The binder covered a patch of the DUF1330 domain-containing protein from Desulfobacterales where a helical face meets neighbouring strands. Charged side chains lay among the hydrophobic ones on this surface. All the structures and outcomes described here were computed, by predicting each complex and evaluating its interface, and none was measured.

Target sequence: MAFIEPTGRQLKKLSEMKHEGPIVMVNLLKLKKGGGQESYAKYSDASLKIVQKIGGRVIYFGKYMMPVIGDGDWDGVLLVEYPSIEAFFEMVNSPEYKATVHHRSEALEDSRLWATRPIA

Starting binder, an 80-residue minibinder: SDEYKQVMAKIFIFLLSLDDKVDPAFYRFGRDLGMSPEQADRFMKAFKKAYKKHKARLEAMSPEEAYAYMQALKRRLFGQ

Predicted structure:
């Protein structure tokens, strides 16, 4: 089963969380063969500009190697820090983001997106 | 304001490491760096050639180093 786009229910739940301060979005990415890389580059070029504008930053980008414990089959792992939950929603609700997000959906065979809060 | 371009430089190296072609995306990145259509095509081909020769070196670069490498390649090719 592939998971590409967030559900409205999950976005609503995140928006209602009583968390103040930065969050880190953990992205696990599996790109479609044959065209996923082009689409992902289009998305990244547009979305990274928006991320920077709202005060976010990429704090880690790694090429997936293997599961040392458990299973998994990914291409990359991307951690993006946002200054707040509200900043994340400012991005996803922006006209600029909405114009580009279809490139992300076109690029990915599978994904995970986990909201986390930094402890260390 | 060049931080996102630094990350994009690493994203392109990552995409090249997956053994798929990213020619339209490289062309666009070259245009975003101010290159003409002809310059972007030449830059794309030169960088892909450099990547094939120096995979480990380019993959080990920080975002800042990768972007600086791309800017240096642009200068070598076009005198800018």
């Amino acid at each position: 089963m592939a998971f590409i786009e967030p559900t409205g229910r999950q976005l609503k739940k995140l928006s209602e969380m009583k968390h103040e301060g930065p969050i880190v979005m953990v992205n696990l990415l599996k790109l479609k063969k044959g065209g996923g890389q082009e689409s992902y580059a289009k998305y990244s070029d547009a979305s990274l500009k928006i991320v920077q504008k709202i005060g976010g930053r990429v704090i880690y980008f790694g090429k997936y190697m293997m599961p040392v414990i458990g299973d998994g089959d990914w291409d990359g792992v991307l951690l993006v820090e946002y200054p707040s939950i509200e900043a994340f929603f400012e991005m996803v609700n922006s006209p600029e983001y909405k114009a580009t997000v279809h490139h992300r959906s076109e690029a990915l065979e599978d994904s995970r997106l986990w909201a986390t809060r930094p402890i260390a | 304001s060049d931080e996102y371009k630094q990350v994009m430089a690493k994203i392109f190296i990552f995409l090249l490491s997956l053994d798929d072609k990213v020619d339209p995306a490289f062309y666009r990145f070259g245009r975003d760096l101010g290159m003409s259509p002809e310059q972007a095509d030449r830059f794309m081909k030169a960088f892909k050639k450099a990547y094939k020769k120096h995979k480990a070196r380019l993959e080990a670069m920080s975002p800042e180093e990768a972007y600086a490498y791309m800017q240096a390649l642009k200068r070598r090719l076009f005198g800018q």

The target's helical face ran from Gln37 to Gln52, and its strands contributed Val58, Phe61, Lys63, Asp75 and Gly76. The binder's first helix lay across both, presenting Tyr4, Val7, Met8, Ile11, Phe12, Phe14, Leu15, Ser17 and Leu18. The following loop and second helix added Val22, Pro24, Arg28 and Asp32. A script chose the mutations, all in the binder, and each variant was built from and compared with the parent, the best design up to that point.

## Variant 1: positions 15 and 28

The pair p.Leu15Glu + p.Arg28Asn was predicted to destabilize the complex severely, and no reliable binding mode emerged. Leu15 had rested against the target's Gln37 and Ala41, where a carboxylate could be costly to bury. Arg28 had sat near the target's like-charged Lys42, but any relief from removing that charge did not rescue the pair. The starting design remained the parent.

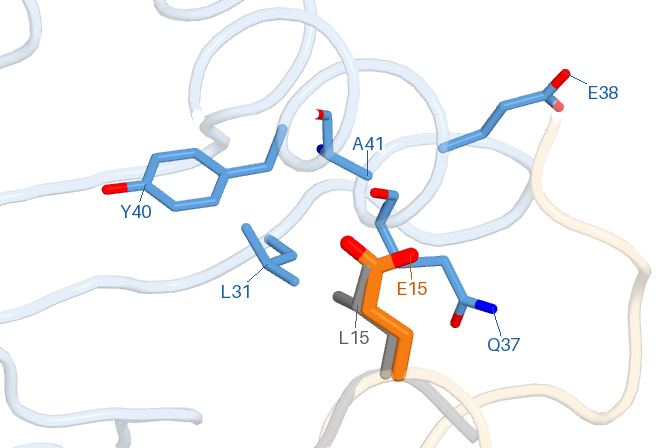
The p.Leu15Glu site with target residues Leu31, Gln37, Tyr40 and Ala41, showing the old side chain in gray, the new one in orange and the target's residues in blue. Each close-up shows one of several predicted models, with close polar atoms joined by dashes; the text counts only contacts that most of the models share.

## Variant 2: positions 8 and 19

With p.Met8Arg + p.Asp19Gly, the modelled interaction got stronger. Met8 had lain against the target's Ser44, Asp45 and Leu48; arginine gave up two of those contacts but formed a salt bridge with Asp45. Asp19 had no lasting partner, whereas Gly19 made a backbone hydrogen bond to the target's Gln37, perhaps because glycine allows the loop more conformations. The binder's Ile11 also reached target Tyr40, while its Arg28 left Lys42. Either mutation could have driven the gain, and both were carried forward.

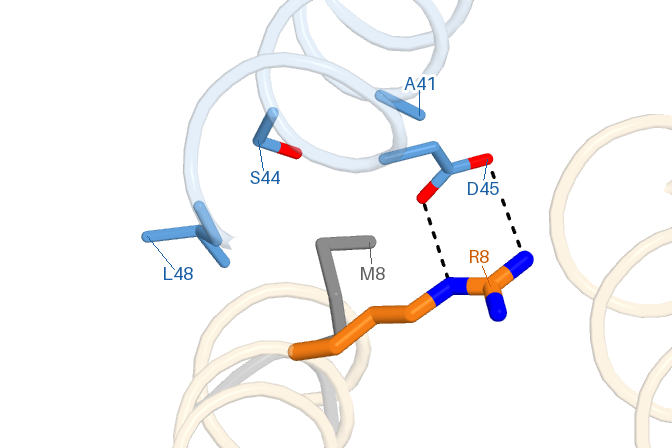
The p.Met8Arg mutation beside target residues Ala41, Ser44, Asp45 and Leu48.

## Variant 3: positions 24 and 71

Adding p.Pro24Glu + p.Gln71Arg was expected to enhance affinity. Pro24 had simply leaned on the target's Glu38. Glu24 kept that contact and added a backbone hydrogen bond, as did its neighbour Asp23. Proline lacks an amide hydrogen, so replacing it plausibly let the start of the second helix engage Glu38, despite the like charge. Position 71, in the fourth helix, made no persistent contact before or after, leaving its contribution unknown. This variant became the parent.

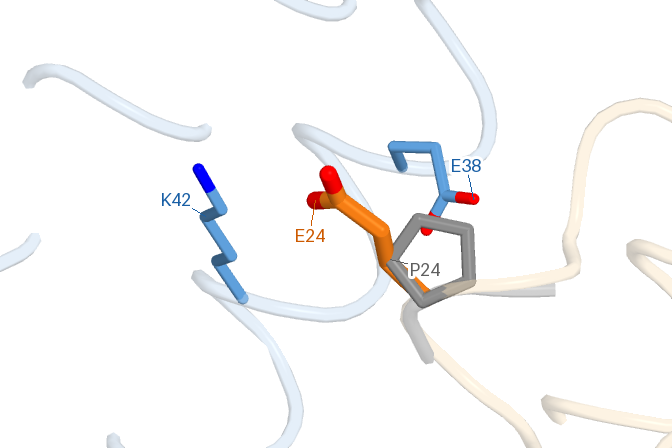
The p.Pro24Glu mutation with Glu38 and Lys42 of the target.

## Variant 4: positions 4 and 14

Predicted binding was much weaker for p.Tyr4Phe + p.Phe14Met, which could not be placed on the target with confidence. Tyr4 had covered the target's Leu48, Lys49 and Gln52, and Phe14 had spread over its Phe61, Lys63, Asp75 and Gly76. Losing a hydroxyl at one site and a flat ring at the other may have loosened both footholds. The parent was kept.

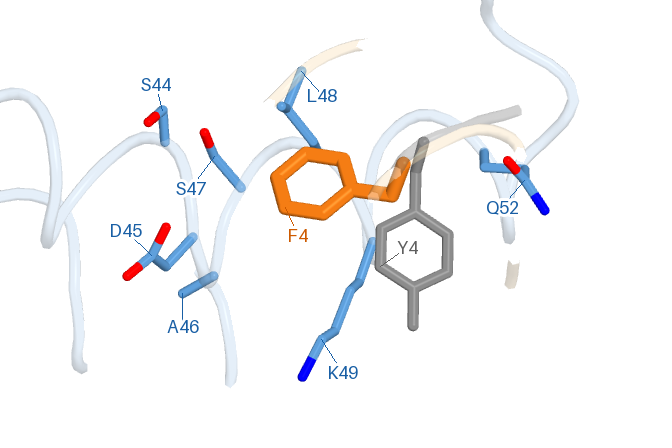
The p.Tyr4Phe mutation, overlaid on the earlier design's pose, near target residues Asp45, Leu48, Lys49 and Gln52.

## Variant 5: positions 21 and 32

The combination p.Lys21Asp + p.Asp32Ser was predicted to be very harmful and was dropped. Lys21, in the loop, had only grazed the target's Gln37 and Glu38, but aspartate put a negative charge close to Glu38. In this parent, Asp32 had no stable partner, and serine found none. Repulsion is the likeliest reading, especially with the binder's Asp23 and Glu24 already nearby.

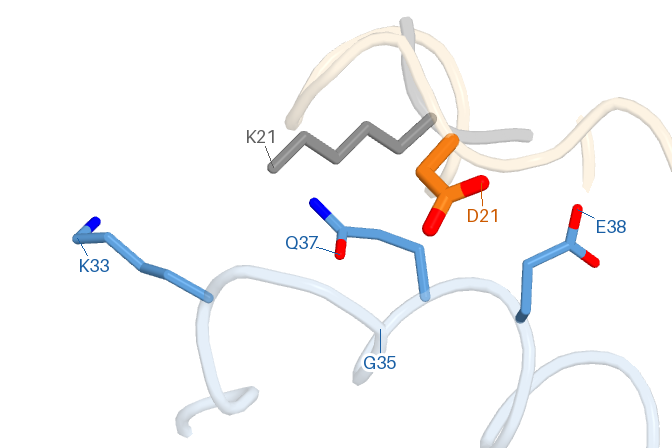
The p.Lys21Asp mutation near the target's Lys33, Gln37 and Glu38.

## Variant 6: positions 8 and 59

Introducing p.Arg8Ile + p.Glu59Arg was expected to reduce affinity sharply. Ile8 touched the target's Asp45 and Leu48 but could not replace the salt bridge to Asp45. In the third helix, Arg59 brought a positive charge toward the target's Lys63, which glutamate had just brushed. Both changes looked electrostatically unfavourable, and the hydrogen bond from the binder's Gly19 also disappeared. Neither mutation was retained.

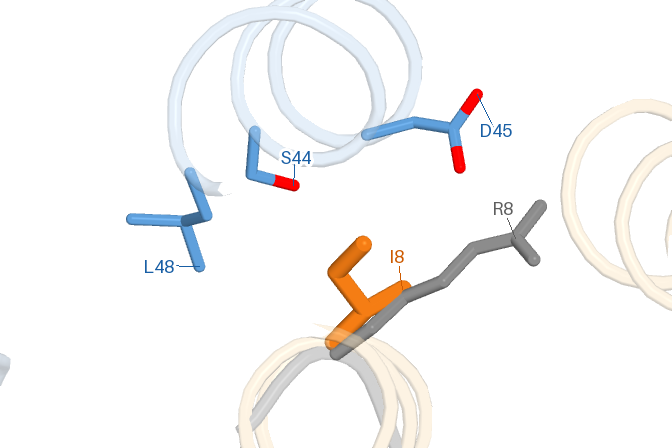
The p.Arg8Ile mutation against target residues Ser44, Asp45 and Leu48.

## Variant 7: positions 15 and 23

The modelled interaction got far weaker with p.Leu15Met + p.Asp23His, so the parent stood. Met15 kept the target's Gln37 and Tyr40 but traded Ala41 for Leu31. His23 preserved the backbone hydrogen bond to target Glu38. Elsewhere, the binder's Gly19 lost its bond to Gln37, and its Arg28 lost a salt bridge that it made to Asp45 in the parent. Modest substitutions seem to have shifted the fit around them.

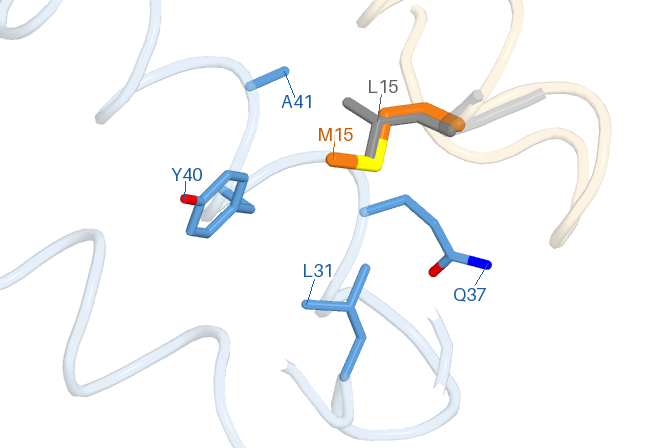
The p.Leu15Met mutation among the target's Leu31, Gln37, Tyr40 and Ala41.

## Variant 8: positions 20 and 28

The mutations p.Asp20Ser + p.Arg28Lys were predicted to destabilize the complex strongly and were discarded. Ser20 made fuller contact with the target's Gln37 than aspartate had, and the binder's Glu24 paired with target Lys42. However, Lys28 did not hold the salt bridge to target Asp45, and the Gly19 hydrogen bond went too. Arginine's longer reach and broad guanidinium group may matter as much as its charge.

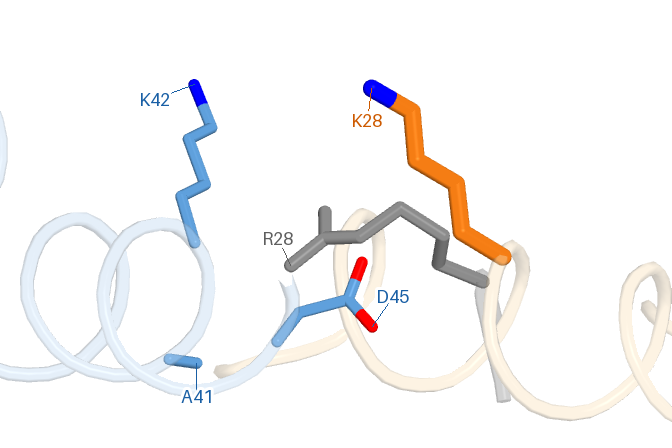
The p.Arg28Lys mutation with target residues Ala41, Lys42 and Asp45.

## Variant 9: positions 24 and 59

For p.Glu24Leu + p.Glu59Arg, predicted binding was considerably weaker. Leu24 kept both the packing and the backbone hydrogen bond to the target's Glu38, and it removed the like-charge pairing. Arg59 again approached the target's Lys63, however, and the binder's Gly19 again let go of Gln37. The recurring positive pair was a reasonable suspect, although leucine could not be cleared. The parent was unchanged.

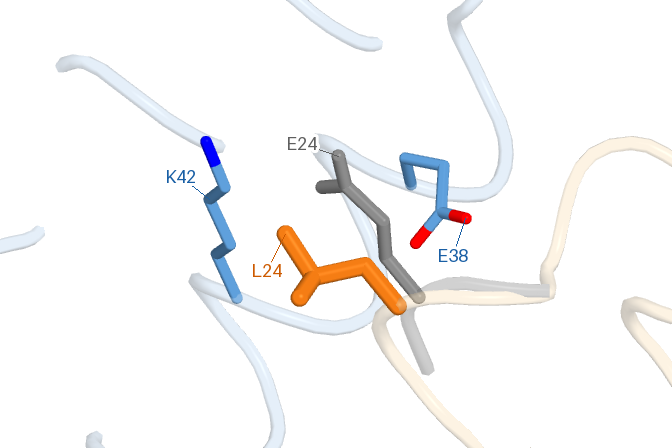
The p.Glu24Leu mutation beside the target's Glu38 and Lys42.

## Variant 10: positions 14 and 18

Together, p.Phe14Tyr + p.Leu18Val were predicted to be highly harmful, leaving no dependable model of the complex. Phe14 had filled the site by the target's Phe61 and Gly76, and Leu18 had spanned its Gln37 and Asp75. An extra hydroxyl might crowd the first site, while the shorter valine might fall short in the second. Both were set aside.

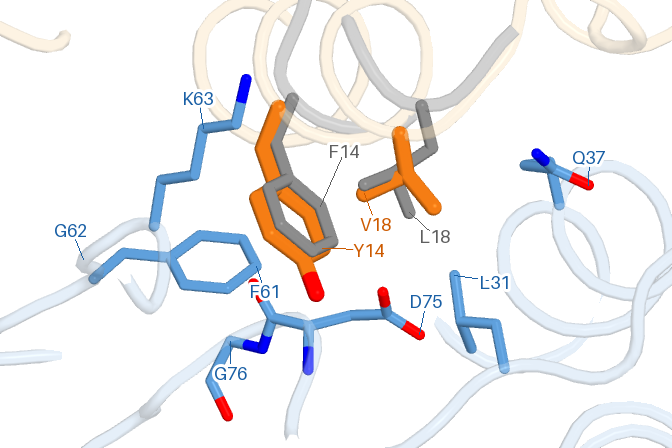
The p.Phe14Tyr + p.Leu18Val mutations with target residues Gln37, Phe61, Lys63, Asp75 and Gly76.

## Variant 11: positions 4 and 25

A large drop in affinity was expected for p.Tyr4Phe + p.Ala25Gln, which had no well-defined pose and was not kept. Ala25 had made a backbone hydrogen bond to the target's Glu38, and glutamine may have been too bulky there. Both variants carrying Phe4 had now lost their pose, which hints that tyrosine matters, although its contacts with target Leu48, Lys49 and Gln52 did not reveal why.

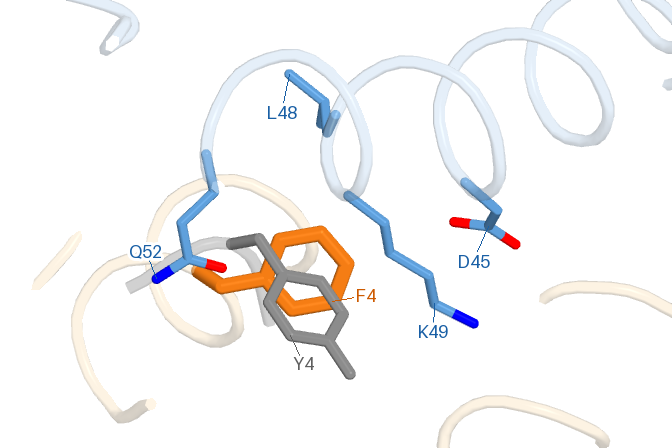
The p.Tyr4Phe mutation by the target's Asp45, Leu48, Lys49 and Gln52.

## Variant 12: positions 15 and 28

With p.Leu15Ala + p.Arg28Tyr, the modelled interaction got much weaker and the binder's position became uncertain. Alanine would remove most of the side chain that had covered the target's Gln37, Tyr40 and Ala41, and tyrosine could not form a salt bridge with its Asp45. Either loss might have been enough. The parent stayed in place.

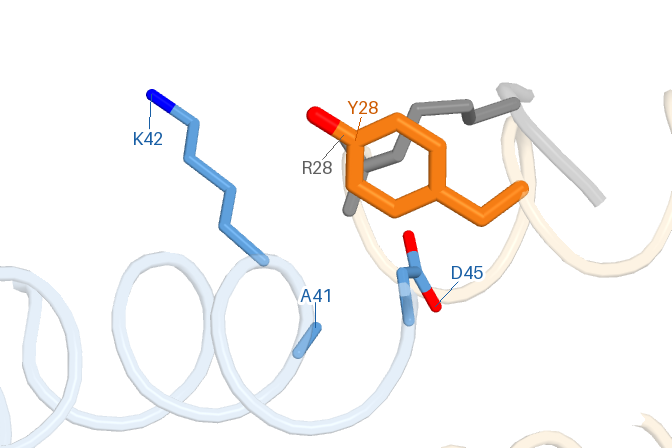
The p.Arg28Tyr mutation, superimposed on the earlier design's pose, with target residues Ala41, Lys42 and Asp45.

## Variant 13: positions 22 and 24

The pair p.Val22Thr + p.Glu24Gln was predicted to destabilize the complex, though less than the preceding variant, and was not adopted. Thr22 touched the target's Gln37 as valine had, and Gln24 kept its hold on target Glu38 without the like charge. The only contact lost was the binder's Gly19 hydrogen bond to Gln37. Neutralizing position 24 had twice brought no net benefit, suggesting that the repulsion was tolerable.

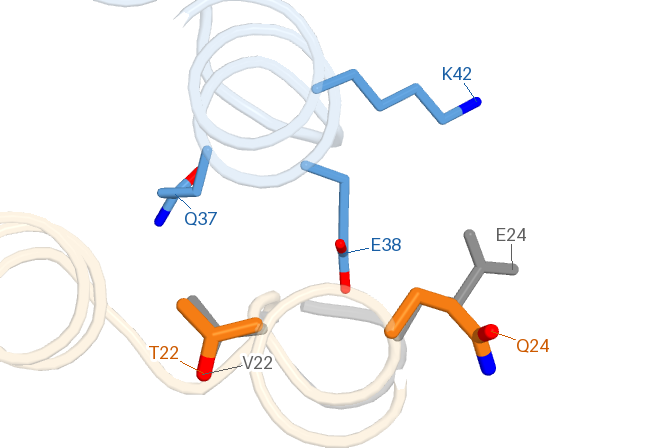
The p.Val22Thr + p.Glu24Gln mutations near the target's Gln37, Glu38 and Lys42.

## Variant 14: positions 3 and 28

Predicted binding was far weaker after p.Glu3Ala + p.Arg28Lys, and the parent was retained. Glu3 had only skimmed the target's Gln52 and Arg57, and alanine kept a faint contact with Gln52. Lys28 hardly reached target Asp45, while the binder's Phe12 and Gly19 lost their contacts. This second missing salt bridge strengthened the inference that lysine cannot stand in for Arg28.

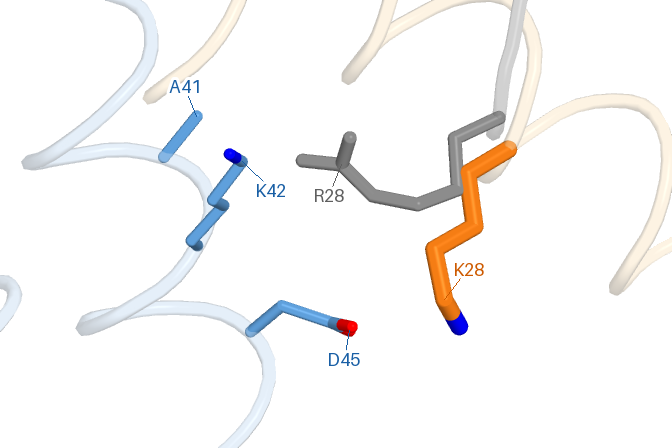
The p.Arg28Lys mutation alongside Ala41, Lys42 and Asp45 of the target.

## Variant 15: positions 1 and 11

Combining p.Ser1Gln + p.Ile11Tyr was predicted to be markedly harmful. Gln1 lost serine's marginal contact with the target's Gln52. Tyr11 kept target Ser44, Leu48 and Phe61 but exchanged Tyr40 for Leu78. Along the same helix, Tyr4 lost its hydrogen bond, and Val7 and Phe12 lost their packing on target Leu48 and Ala41, respectively. The large ring probably displaced the helix, despite some new contacts. The variant went no further.

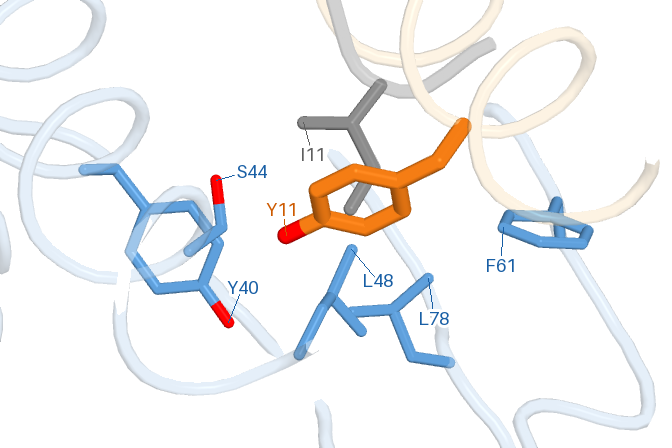
The p.Ile11Tyr mutation amid target residues Tyr40, Ser44, Leu48, Phe61 and Leu78.

## Variant 16: positions 15 and 28

The mutations p.Leu15Ile + p.Arg28Thr were expected to reduce affinity greatly and were not carried forward. Ile15 still met the target's Gln37 and Ala41 but missed Tyr40, suggesting that the position of the branch matters. Thr28 touched target Asp45 without balancing its charge, and the binder's Arg8 now lay near the like-charged target Lys49.

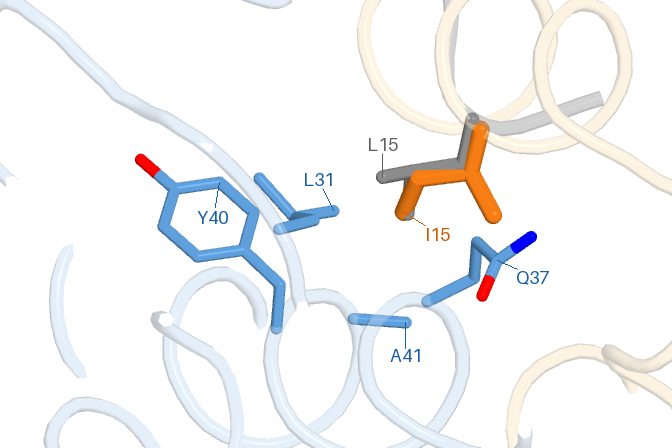
The p.Leu15Ile mutation with the target's Leu31, Gln37, Tyr40 and Ala41.

## Variant 17: positions 12 and 20

The modelled interaction got substantially weaker with p.Phe12His + p.Asp20Tyr. His12 replaced packing on the target's Ala41 with a hydrogen bond to its Asp45. Tyr20, where aspartate had scarcely met the target, lay against its Leu31 and hydrogen-bonded to the backbone of its Lys32. Meanwhile the binder's Tyr4, Ile11 and Leu15 each lost a packing contact, so the new bonds apparently came at the cost of the helix's fit. The parent was kept.

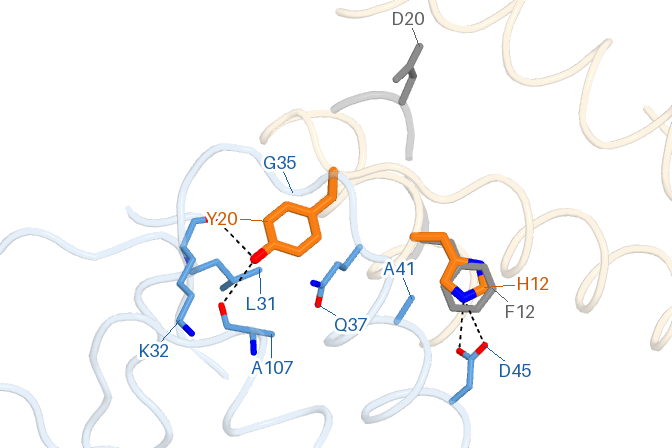
The p.Phe12His + p.Asp20Tyr mutations, with the old binder laid onto the new pose, near target residues Leu31, Lys32, Ala41 and Asp45.

## Variant 18: positions 7 and 15

The pair p.Val7Ile + p.Leu15Phe was predicted to destabilize the complex badly, with no trustworthy pose remaining. Val7 had fitted against the target's Leu48 and Val58, and Leu15 against its Gln37, Tyr40 and Ala41. Enlarging both may have held the helix off the surface, consistent with a site at position 15 that is sensitive to shape. Neither change was adopted.

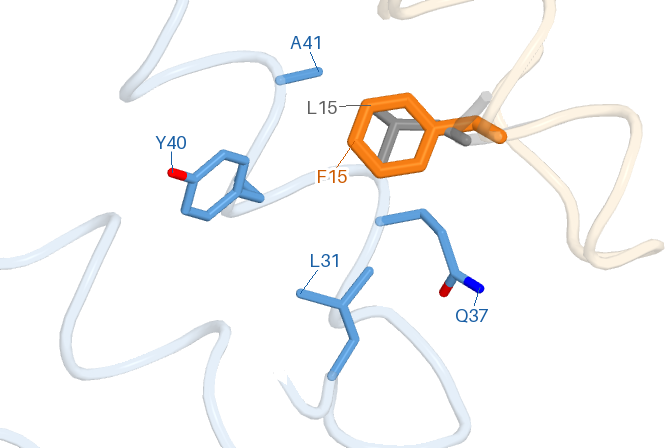
The p.Leu15Phe mutation by target residues Leu31, Gln37, Tyr40 and Ala41.

## Variant 19: positions 17 and 59

With p.Ser17Asn + p.Glu59Arg, predicted binding was much weaker, and the complex could not be modelled reliably. Ser17 had hydrogen-bonded to the target's Lys63, with Glu59 at the fringe of the same residue. Asparagine may have spoiled that geometry, while arginine would again bring like charge nearby. The parent stood.

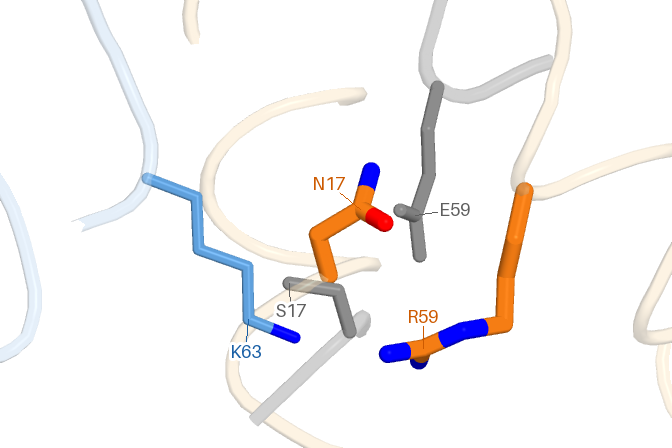
The p.Ser17Asn + p.Glu59Arg mutations around the target's Lys63.

## The resulting design and its target

The best design overall was variant 3, carrying p.Met8Arg + p.Asp19Gly + p.Pro24Glu + p.Gln71Arg. Its interface was modelled with confidence, and its predicted binding was far stronger than that of the starting design.

Final sequence: SDEYKQVRAKIFIFLLSLGDKVDEAFYRFGRDLGMSPEQADRFMKAFKKAYKKHKARLEAMSPEEAYAYMRALKRRLFGQ

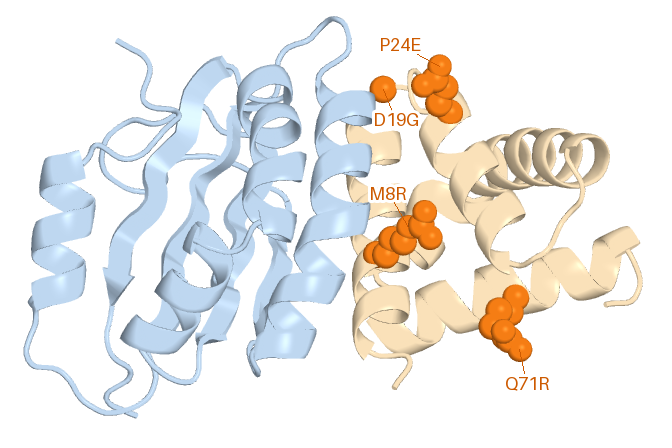
The whole final complex, with the target in pale blue, the binder in pale orange and the side chains that differ from the start as orange spheres.

Because every variant changed two positions, preferences for single residues remain inferences. The predictions favoured a closely fitted first helix: Tyr4 and Val7 over the target's Leu48, medium-sized aliphatic side chains at Ile11 and Leu15 by its Tyr40, Phe12 on its Ala41, and Phe14 and Leu18 toward its strands. Leucine at position 15 was never bettered, whether the replacement was smaller, larger, charged or differently shaped.

Around that core, they favoured arginines at binder positions 8 and 28 to pair with the target's Asp45, and a small hydrogen-bonding Ser17 for its Lys63. The binder's backbone mattered too, with Gly19 bonding to target Gln37 and a proline-free stretch at positions 23 to 25 bonding to target Glu38.

The predictions argued against extra bulk on the helix's contact face, lysine in place of Arg28, positive charge at position 59 near the target's Lys63, and negative charge at position 21 near its Glu38. New peripheral contacts did not compensate for disturbing the helix or the loop that followed it.